# Designing a minibinder for coatomer subunit zeta

The target is coatomer subunit zeta from green plants (Viridiplantae): MSGFHGTNDSCPLVKNILLLDSEGKRVAVKYYSDDWSTHAAKLSFEKLVFSKTSKTNARTEAEITLLDSNIIVYKFAQDLHFFVAGGEDENELVLSSVLQGFFDAVALLLRNNVEKMEALENLDLIFLCLDEMVDQGVVLETDPNVIAGKVAMQSTEASGSLSEQTLTQALATAREHLARSLLT

The starting binder is: SERKKIRLIFLITMRIIKKKIMAAKSKEELEKIKEEEVEPLLEFGEKMFGPEAADDISPLENLIN

Predicted complex (target, then binder):
């Protein structure tokens, strides 16, 4: 079965993960695929995905659809719309596991208050979730308790270290880390 | 690791800037935040993480516009 596509069959790939509001506007998005090479292409895809899905009942169970040769699994909670996209040949169960893991991890971190304003107040937590789950399209983790635990630990450690700095000091520190990373 | 520290600084700085945007009382104040904080953070993020950093920051830009 795996002779022609061994690494692809054993390495699930995600093309994007989108968190849109009830008007289809981005709250947090990550694109991992070259399919969308411009900002305009990304916004156009987001509008199409929202237009195709916004009237469906994805609140009780996640739904699946096809758009432009992509499998899109999605779920809604309050004023937030969660999407995970993969290629049409990708394993739908893996994409659904990524969706559920992301949704549940966000719910844990936001204390079940899964709504736009709470997400916007905690964008750092949302992006840290995405970082723990997917790296350059490769699925790393889907267990929401593992994801939320790692994110909370990183956020707590960072808040203790970084929150004692002014914004100017934080940017200077980031530039120092950049300089050190370039020397190696 | 240095790269993880850089990522955390980037994301926490986004949250701090978001708070400043929500507290701004004038268009002039928003333009100042955009020029002095959002644009430098975007430039830094693109250098460190590539063009996808623009996607990370776009919600902040949308709040200003």
């Amino acid at each position: 079965m795996s002779g022609f596509h061994g690494t692809n069959d054993s390495c699930p790939l995600v093309k994007n993960i989108l968190l849109l509001d009830s008007e289809g506007k981005r709250v947090a998005v990550k694109y991992y695929s070259d399919d969308w090479s411009t900002h305009a292409a990304k916004l156009s895809f987001e509008k199409l995905v929202f237009s195709k899905t916004s009237k469906t009942n994805a609140r009780t169970e996640a739904e699946i659809t096809l758009l432009d040769s992509n499998i899109i699994v999605y779920k809604f909670a309050q004023d937030l719309h969660f999407f995970v996209a993969g290629g049409e040949d990708e394993n739908e169960l893996v994409l659904s596991s990524v969706l559920q893991g992301f949704f549940d991890a966000v719910a844990l971190l936001l204390r079940n208050n899964v709504e736009k304003m709470e997400a916007l107040e905690n964008l750092d937590l949302i992006f840290l979730c995405l970082d723990e789950m997917v790296d350059q399209g490769v699925v790393l983790e889907t267990d929401p308790n593992v994801i939320a635990g790692k994110v909370a630990m990183q956020s707590t450690e960072a808040s203790g270290s970084l929150s004692e700095q002014t914004l100017t000091q934080a940017l200077a520190t980031a530039r120092e880390h950049l300089a050190r990373s370039l020397l190696t | 690791s240095e790269r993880k520290k850089i990522r955390l600084i980037f994301l926490i700085t986004m949250r701090i800037i978001k708070k400043k945007i929500m507290a701004a009382k004038s268009k002039e104040e928003l333009e100042k935040i955009k020029e002095e904080e959002v644009e430098p953070l975007l430039e830094f993020g693109e250098k460190m993480f590539g063009p996808e950093a623009a996607d990370d920051i776009s919600p902040l830009e949308n709040l200003i516009n």

All structures and binding effects here are model predictions, and experiments might show otherwise.

## 1. Ile6Thr/Arg7Lys/Asn62Asp

Problem: Binder Ile6 rests on target His177, Arg7 pairs with target Asp131 near Lys30, and Asn62 grazes target Arg26. How does Ile6Thr/Arg7Lys/Asn62Asp alter recognition of the target?

Solution: Predicted recognition worsens. Thr6 hydrogen-bonds to the target backbone at Ala174 and Leu178, but Lys7 loses the salt bridge while staying near the like charge of Lys30, a plausible cost. The starting binder remains the template, the design we mutate next.

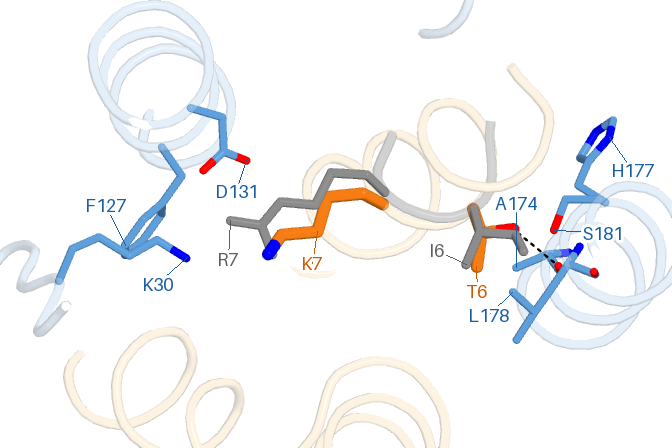
Ile6Thr/Arg7Lys near target Lys30, Asp131 and His177, with old side chains gray, new ones orange and target residues blue. Only one of the repeated predictions is pictured each time, with dashes for its possible hydrogen bonds; the text goes by what most predictions agree on, which may be fewer bonds.

## 2. Leu11Phe/Glu37Arg/Phe44Lys

Problem: Binder Leu11 nestles among target Asp124, Phe127 and Leu128. Glu37 meets target Leu167, and Phe44 covers target Ala174 and Leu178. How does Leu11Phe/Glu37Arg/Phe44Lys affect the favourability of binding?

Solution: It is predicted to fall sharply. This candidate cannot be placed reliably on the target, so crowding at position 11 and a charge against nonpolar surface at 44 are only guesses.

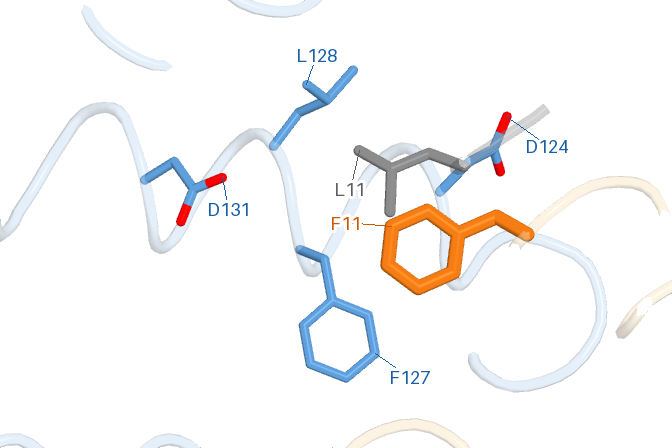
Leu11Phe with target Asp124, Phe127 and Leu128.

## 3. Arg15Lys/Phe44Leu/Asp56Ile

Problem: Binder Arg15 and Asp56 form salt bridges with target Asp124 and Lys30 respectively, while Phe44 covers target Ala174 and Leu178. Is Arg15Lys/Phe44Leu/Asp56Ile a gain or a loss, in your view?

Solution: A large predicted loss. Leu44 keeps Ala174 and Ile56 lies against target Phe127, but the salt bridges disappear, which probably contributes.

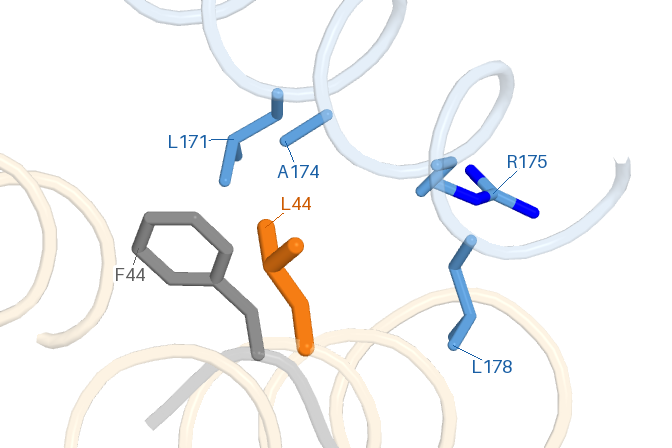
Phe44Leu with target Leu171, Ala174, Arg175 and Leu178.

## 4. Lys4Arg

Problem: Binder Lys4 has no lasting partner on the target. True or false: Lys4Arg strengthens binding?

Solution: False; predicted binding is essentially unchanged. Arg4 gains a salt bridge with target Glu132, perhaps offset by binder Thr13 leaving target Leu167. The template stays.

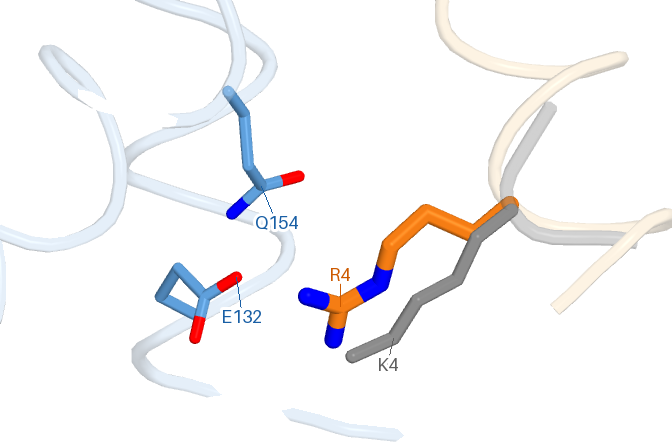
Lys4Arg with target Glu132 and Gln154.

## 5. Lys47Glu/Ala54Lys/Asp56Glu

Problem: Binder Lys47 touches target Leu178, Ala54 has no steady partner, and Asp56 meets target Lys30 and Phe127. Does Lys47Glu/Ala54Lys/Asp56Glu hold on as well as the template?

Solution: Yes, and the prediction is even better. Glu47 pairs with target Arg175, Lys54 reaches target His39, and the longer Glu56 keeps its partners while nestling against Lys30. Better reach and charge matching may both help, though no mutation is tested alone. This becomes the template.

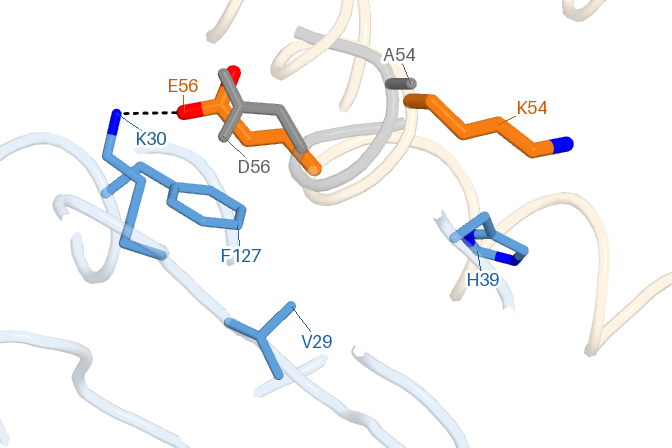
Asp56Glu/Ala54Lys with target Lys30, His39 and Phe127.

## 6. Leu41Asn

Problem: Binder Leu41 only brushes target Leu171. Is Leu41Asn expected to increase affinity?

Solution: No; a large decrease is expected. Asn41 skims target Leu171 and Arg175, while binder Glu2 loses its hydrogen bond to target His177. The binder may sit differently, but the local contacts do not explain so large a loss.

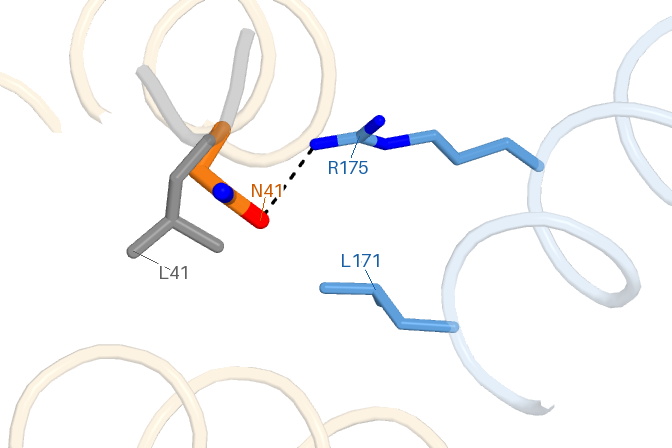
Leu41Asn with target Leu171 and Arg175.

## 7. Glu2Gly

Problem: Binder Glu2 hydrogen-bonds to target His177, pairs with Arg180 and touches Ser181. How does Glu2Gly alter recognition?

Solution: Predicted recognition is about the same, and the template stays. Gly2 hardly reaches the target, but binder Met14 and Ile16 pick up target Leu123 and Ser163 respectively. Either these compensate or Glu2 contributes little.

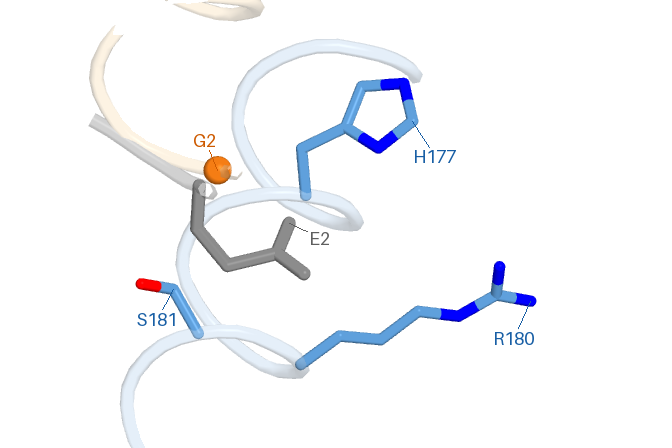
Glu2Gly with target His177, Arg180 and Ser181.

## 8. Lys4Arg/Lys5Gln/Phe44Leu

Problem: Binder Lys4 now engages target Glu132 and Gln154, Lys5 rests on target His177, and Phe44 covers target Leu171, Ala174 and Arg175. How does Lys4Arg/Lys5Gln/Phe44Leu affect the favourability of binding?

Solution: It is computed to be essentially unaffected, so the template stays. Arg4 adds a salt bridge to target Asp131, Gln5 keeps His177, and Leu44 keeps only Ala174. Tolerance of leucine here suggests that candidate 3 suffers mainly from its other mutations.

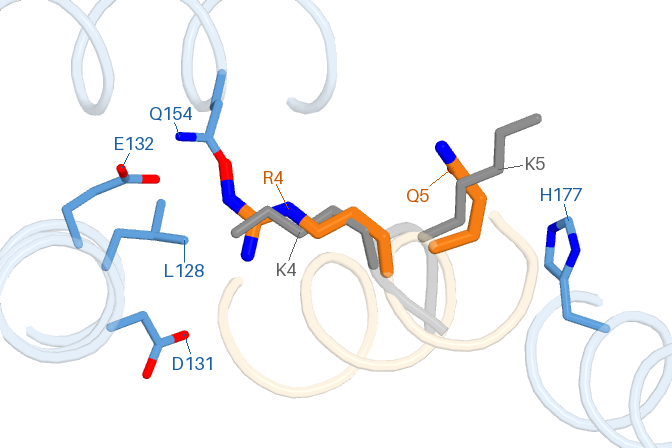
Lys4Arg/Lys5Gln with target Asp131, Glu132, Gln154 and His177.

## 9. Glu37Asn

Problem: Binder Glu37, on the second helix, lies against target Leu167. Would you call Glu37Asn a gain or a loss?

Solution: A predicted gain, and the new template. Asn37 still touches Leu167, binder Thr13 replaces Pro40 in contacting it, and binder Met14 reaches target Leu123. A neutral amide probably suits this nonpolar neighbour better than a charged carboxylate does.

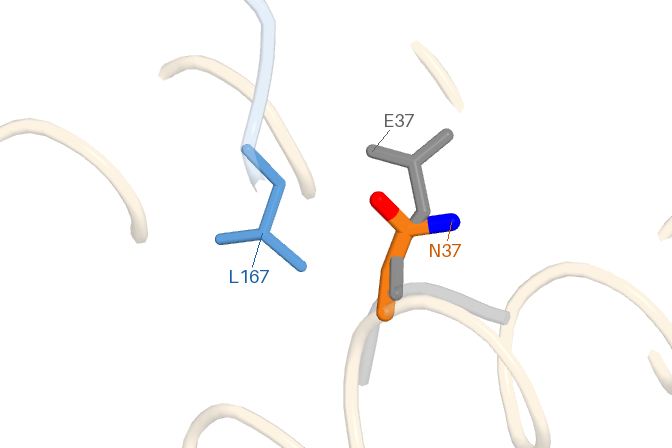
Glu37Asn with target Leu167.

## 10. Ile12Asn/Glu56Gly

Problem: Binder Ile12 sits on target Ala158 and Leu162, while Glu56 engages target Lys30 and Phe127. True or false: Ile12Asn/Glu56Gly strengthens binding?

Solution: False; predicted binding is far weaker, and no dependable bound arrangement emerges. Glycine cannot form the salt bridge and may loosen the third helix, while short, polar asparagine may fit its nonpolar site poorly. Either could be responsible.

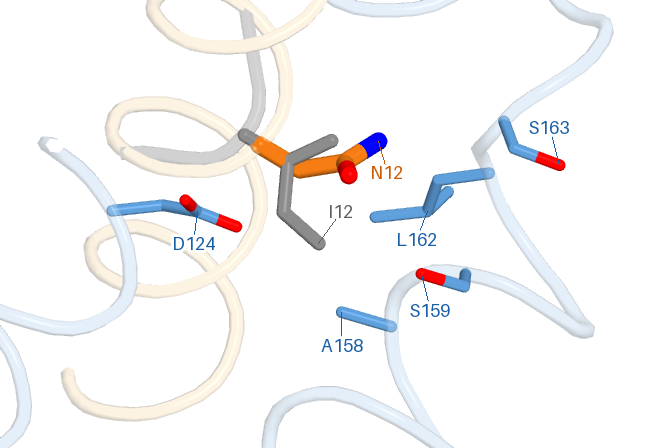
Ile12Asn with target Ala158 and Leu162.

## 11. Ile12Gln/Met14Leu

Problem: Binder Ile12 sits on target Ala158 and Leu162, and Met14 on target Leu123 and Phe127. Does Ile12Gln/Met14Leu hold on as well as before?

Solution: Yes, it is modelled to hold better, and becomes the template. Both residues keep their partners, and binder Leu41 gains target Leu167. Glutamine's methylenes may preserve packing, and leucine may fit more snugly than flexible methionine, but their contributions cannot be separated.

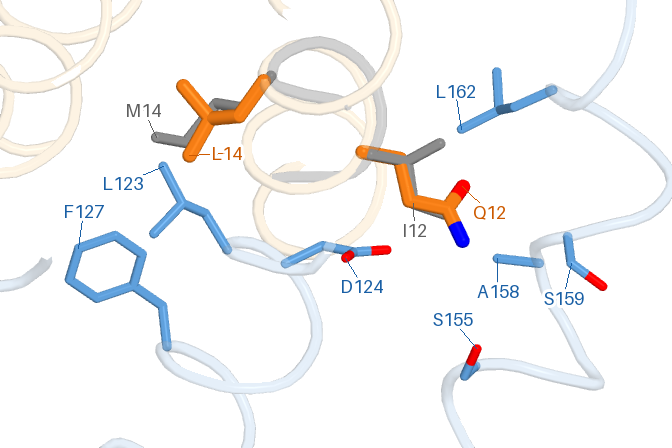
Ile12Gln/Met14Leu with target Leu123, Phe127, Ala158 and Leu162.

## 12. Ile9Leu/Glu47Leu

Problem: Binder Ile9 fits among target Leu162, Ala170, Thr173 and Ala174, while Glu47 now only grazes target Arg175. Is Ile9Leu/Glu47Leu expected to increase affinity?

Solution: No; a large decrease is expected. Leu9 retains just Ala170 and Thr173, and Leu47 meets target Leu178. Altered branching at 9 or removal of the charge near Arg175 may be the cost.

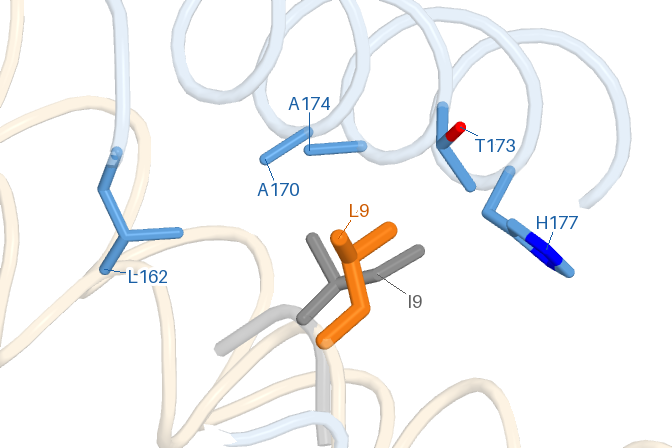
Ile9Leu with target Leu162, Ala170, Thr173 and Ala174.

## 13. Lys19Asn/Met48Phe/Pro59Ala

Problem: Binder Lys19 has no steady partner, Met48 touches target Leu178, and Pro59 rests on target Arg26 and Val27. How does Lys19Asn/Met48Phe/Pro59Ala alter recognition?

Solution: Predicted recognition worsens greatly. Asn19 stays unengaged, Phe48 keeps Leu178, and Ala59 keeps only Val27. Binder Arg15 also loses hydrogen bonds to target Glu121 and Asn122, so the added bulk or missing proline may shift the binder.

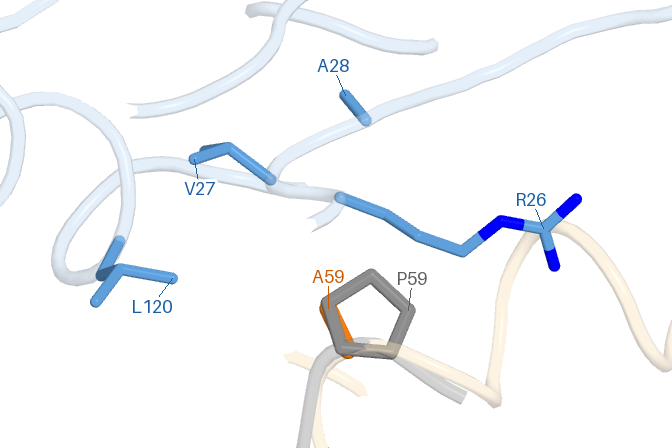
Pro59Ala with target Arg26 and Val27.

## 14. Ile9Glu/Lys18Ala

Problem: Binder Ile9 spans the patch from target Leu162 to Ala174, while Lys18 touches target Leu120 and pairs with Glu121. How does Ile9Glu/Lys18Ala affect the favourability of binding?

Solution: The prediction hardly moves, and the template stays. Glu9 keeps only Leu162, and Ala18 loses the salt bridge. New packing of binder Gln12 and Arg15 against target Asp124 may compensate. Lost packing at position 9 is therefore a doubtful explanation for candidate 12.

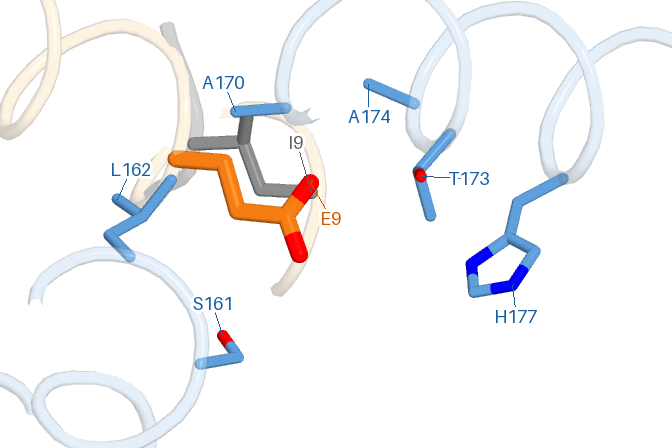
Ile9Glu with target Leu162, Ala170, Thr173 and Ala174.

## 15. Lys4Ile/Ile6Lys/Leu63Ile

Problem: Binder Lys4 touches target Gln154, Ile6 lies on target His177 and Leu178, and Leu63 meets target Leu120. Is Lys4Ile/Ile6Lys/Leu63Ile a gain or a loss?

Solution: A large predicted loss. Ile63 keeps Leu120, but Ile4 and Lys6 find no lasting partners, and binder Glu2 leaves His177. The start of the first helix seems to lift away, perhaps because lysine replaces a nonpolar contact.

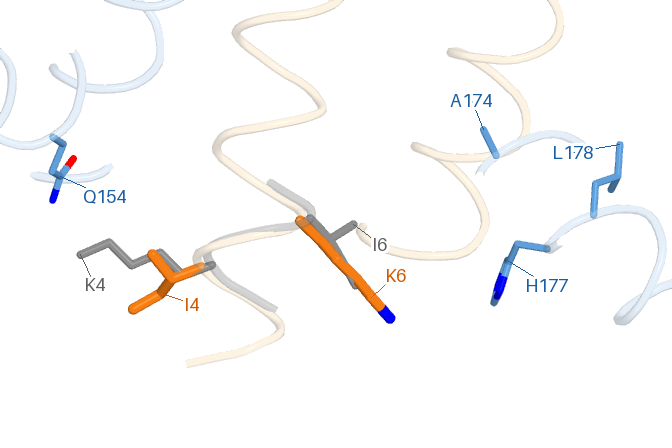
Ile6Lys/Lys4Ile with target Gln154, His177 and Leu178.

## 16. Leu41Asn

Problem: Binder Leu41 now rests against target Leu167. True or false: Leu41Asn strengthens binding in this template?

Solution: False; predicted binding is essentially unchanged, and the template stays. Asn41 merely brushes target Leu167 and Leu171. The same mutation is very costly in candidate 6, so the intervening changes apparently reduce reliance on Leu41, though the contacts do not show how.

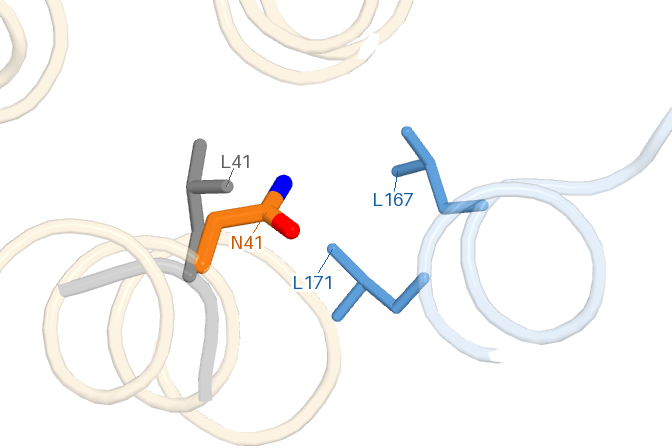
Leu41Asn with target Leu167 and Leu171.

## 17. Leu11Thr/Asn62Asp

Problem: Binder Leu11 nestles among target Asp124, Phe127 and Leu128, and Asn62 grazes target Arg26. Does Leu11Thr/Asn62Asp hold on as well as before?

Solution: No, it is predicted to hold far less well. Thr11 keeps only Asp124, while Asp62 remains marginal. Lost hydrophobic packing seems the likelier cause, although Asn62Asp also appears in unsuccessful candidate 1.

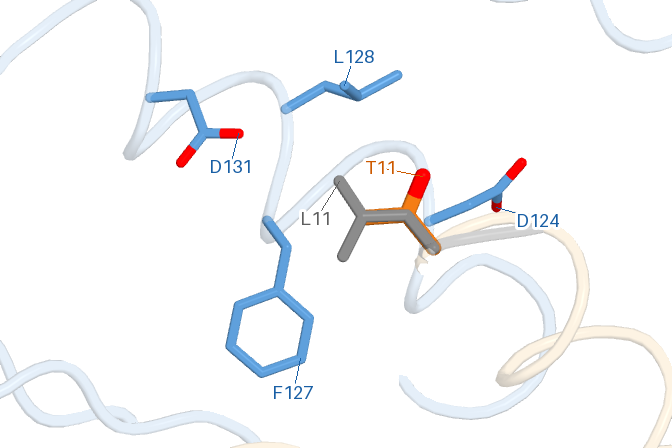
Leu11Thr with target Asp124, Phe127 and Leu128.

## What this target wants

The best design is candidate 11, which carries Ile12Gln/Met14Leu/Glu37Asn/Lys47Glu/Ala54Lys/Asp56Glu. It is predicted to bind far better than the starting binder, with a confidently modelled interface.

Its sequence is: SERKKIRLIFLQTLRIIKKKIMAAKSKEELEKIKEENVEPLLEFGEEMFGPEAKDEISPLENLIN

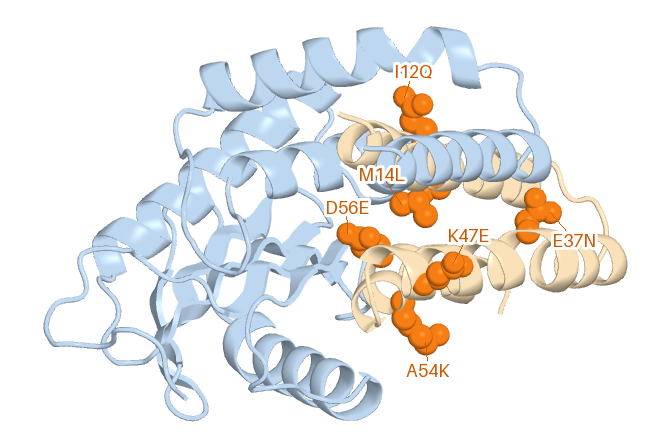
The final complex, with the target pale blue, the binder pale orange and side chains that differ from the start as orange spheres.

The predictions favour a first helix that lays nonpolar side chains along the target: Ile6 on target His177 and Leu178, and Leu11 and Leu14 around target Phe127. Binder position 12 accepts isoleucine or glutamine against target Ala158 and Leu162. On the second helix, neutral Asn37 beside target Leu167 is the only gain traced to a single mutation, while Phe44 and Met48 add nonpolar cover.

Around this core, they favour matched charges, with binder Arg7, Arg15 and Glu56 facing target Asp131, Asp124 and Lys30 respectively. Binder Asp55 pairs with target Arg26 and Lys42, though its importance is untested. The salt bridges of binder Glu2 and Lys18 appear dispensable.

The predictions discourage phenylalanine or threonine at binder position 11, lysine at 6 or 44, and loss of the arginines at 7 and 15 or the acid at 56. Each warning comes from combined mutations, and Leu41Asn shows that a mutation's predicted cost can depend on the template that receives it.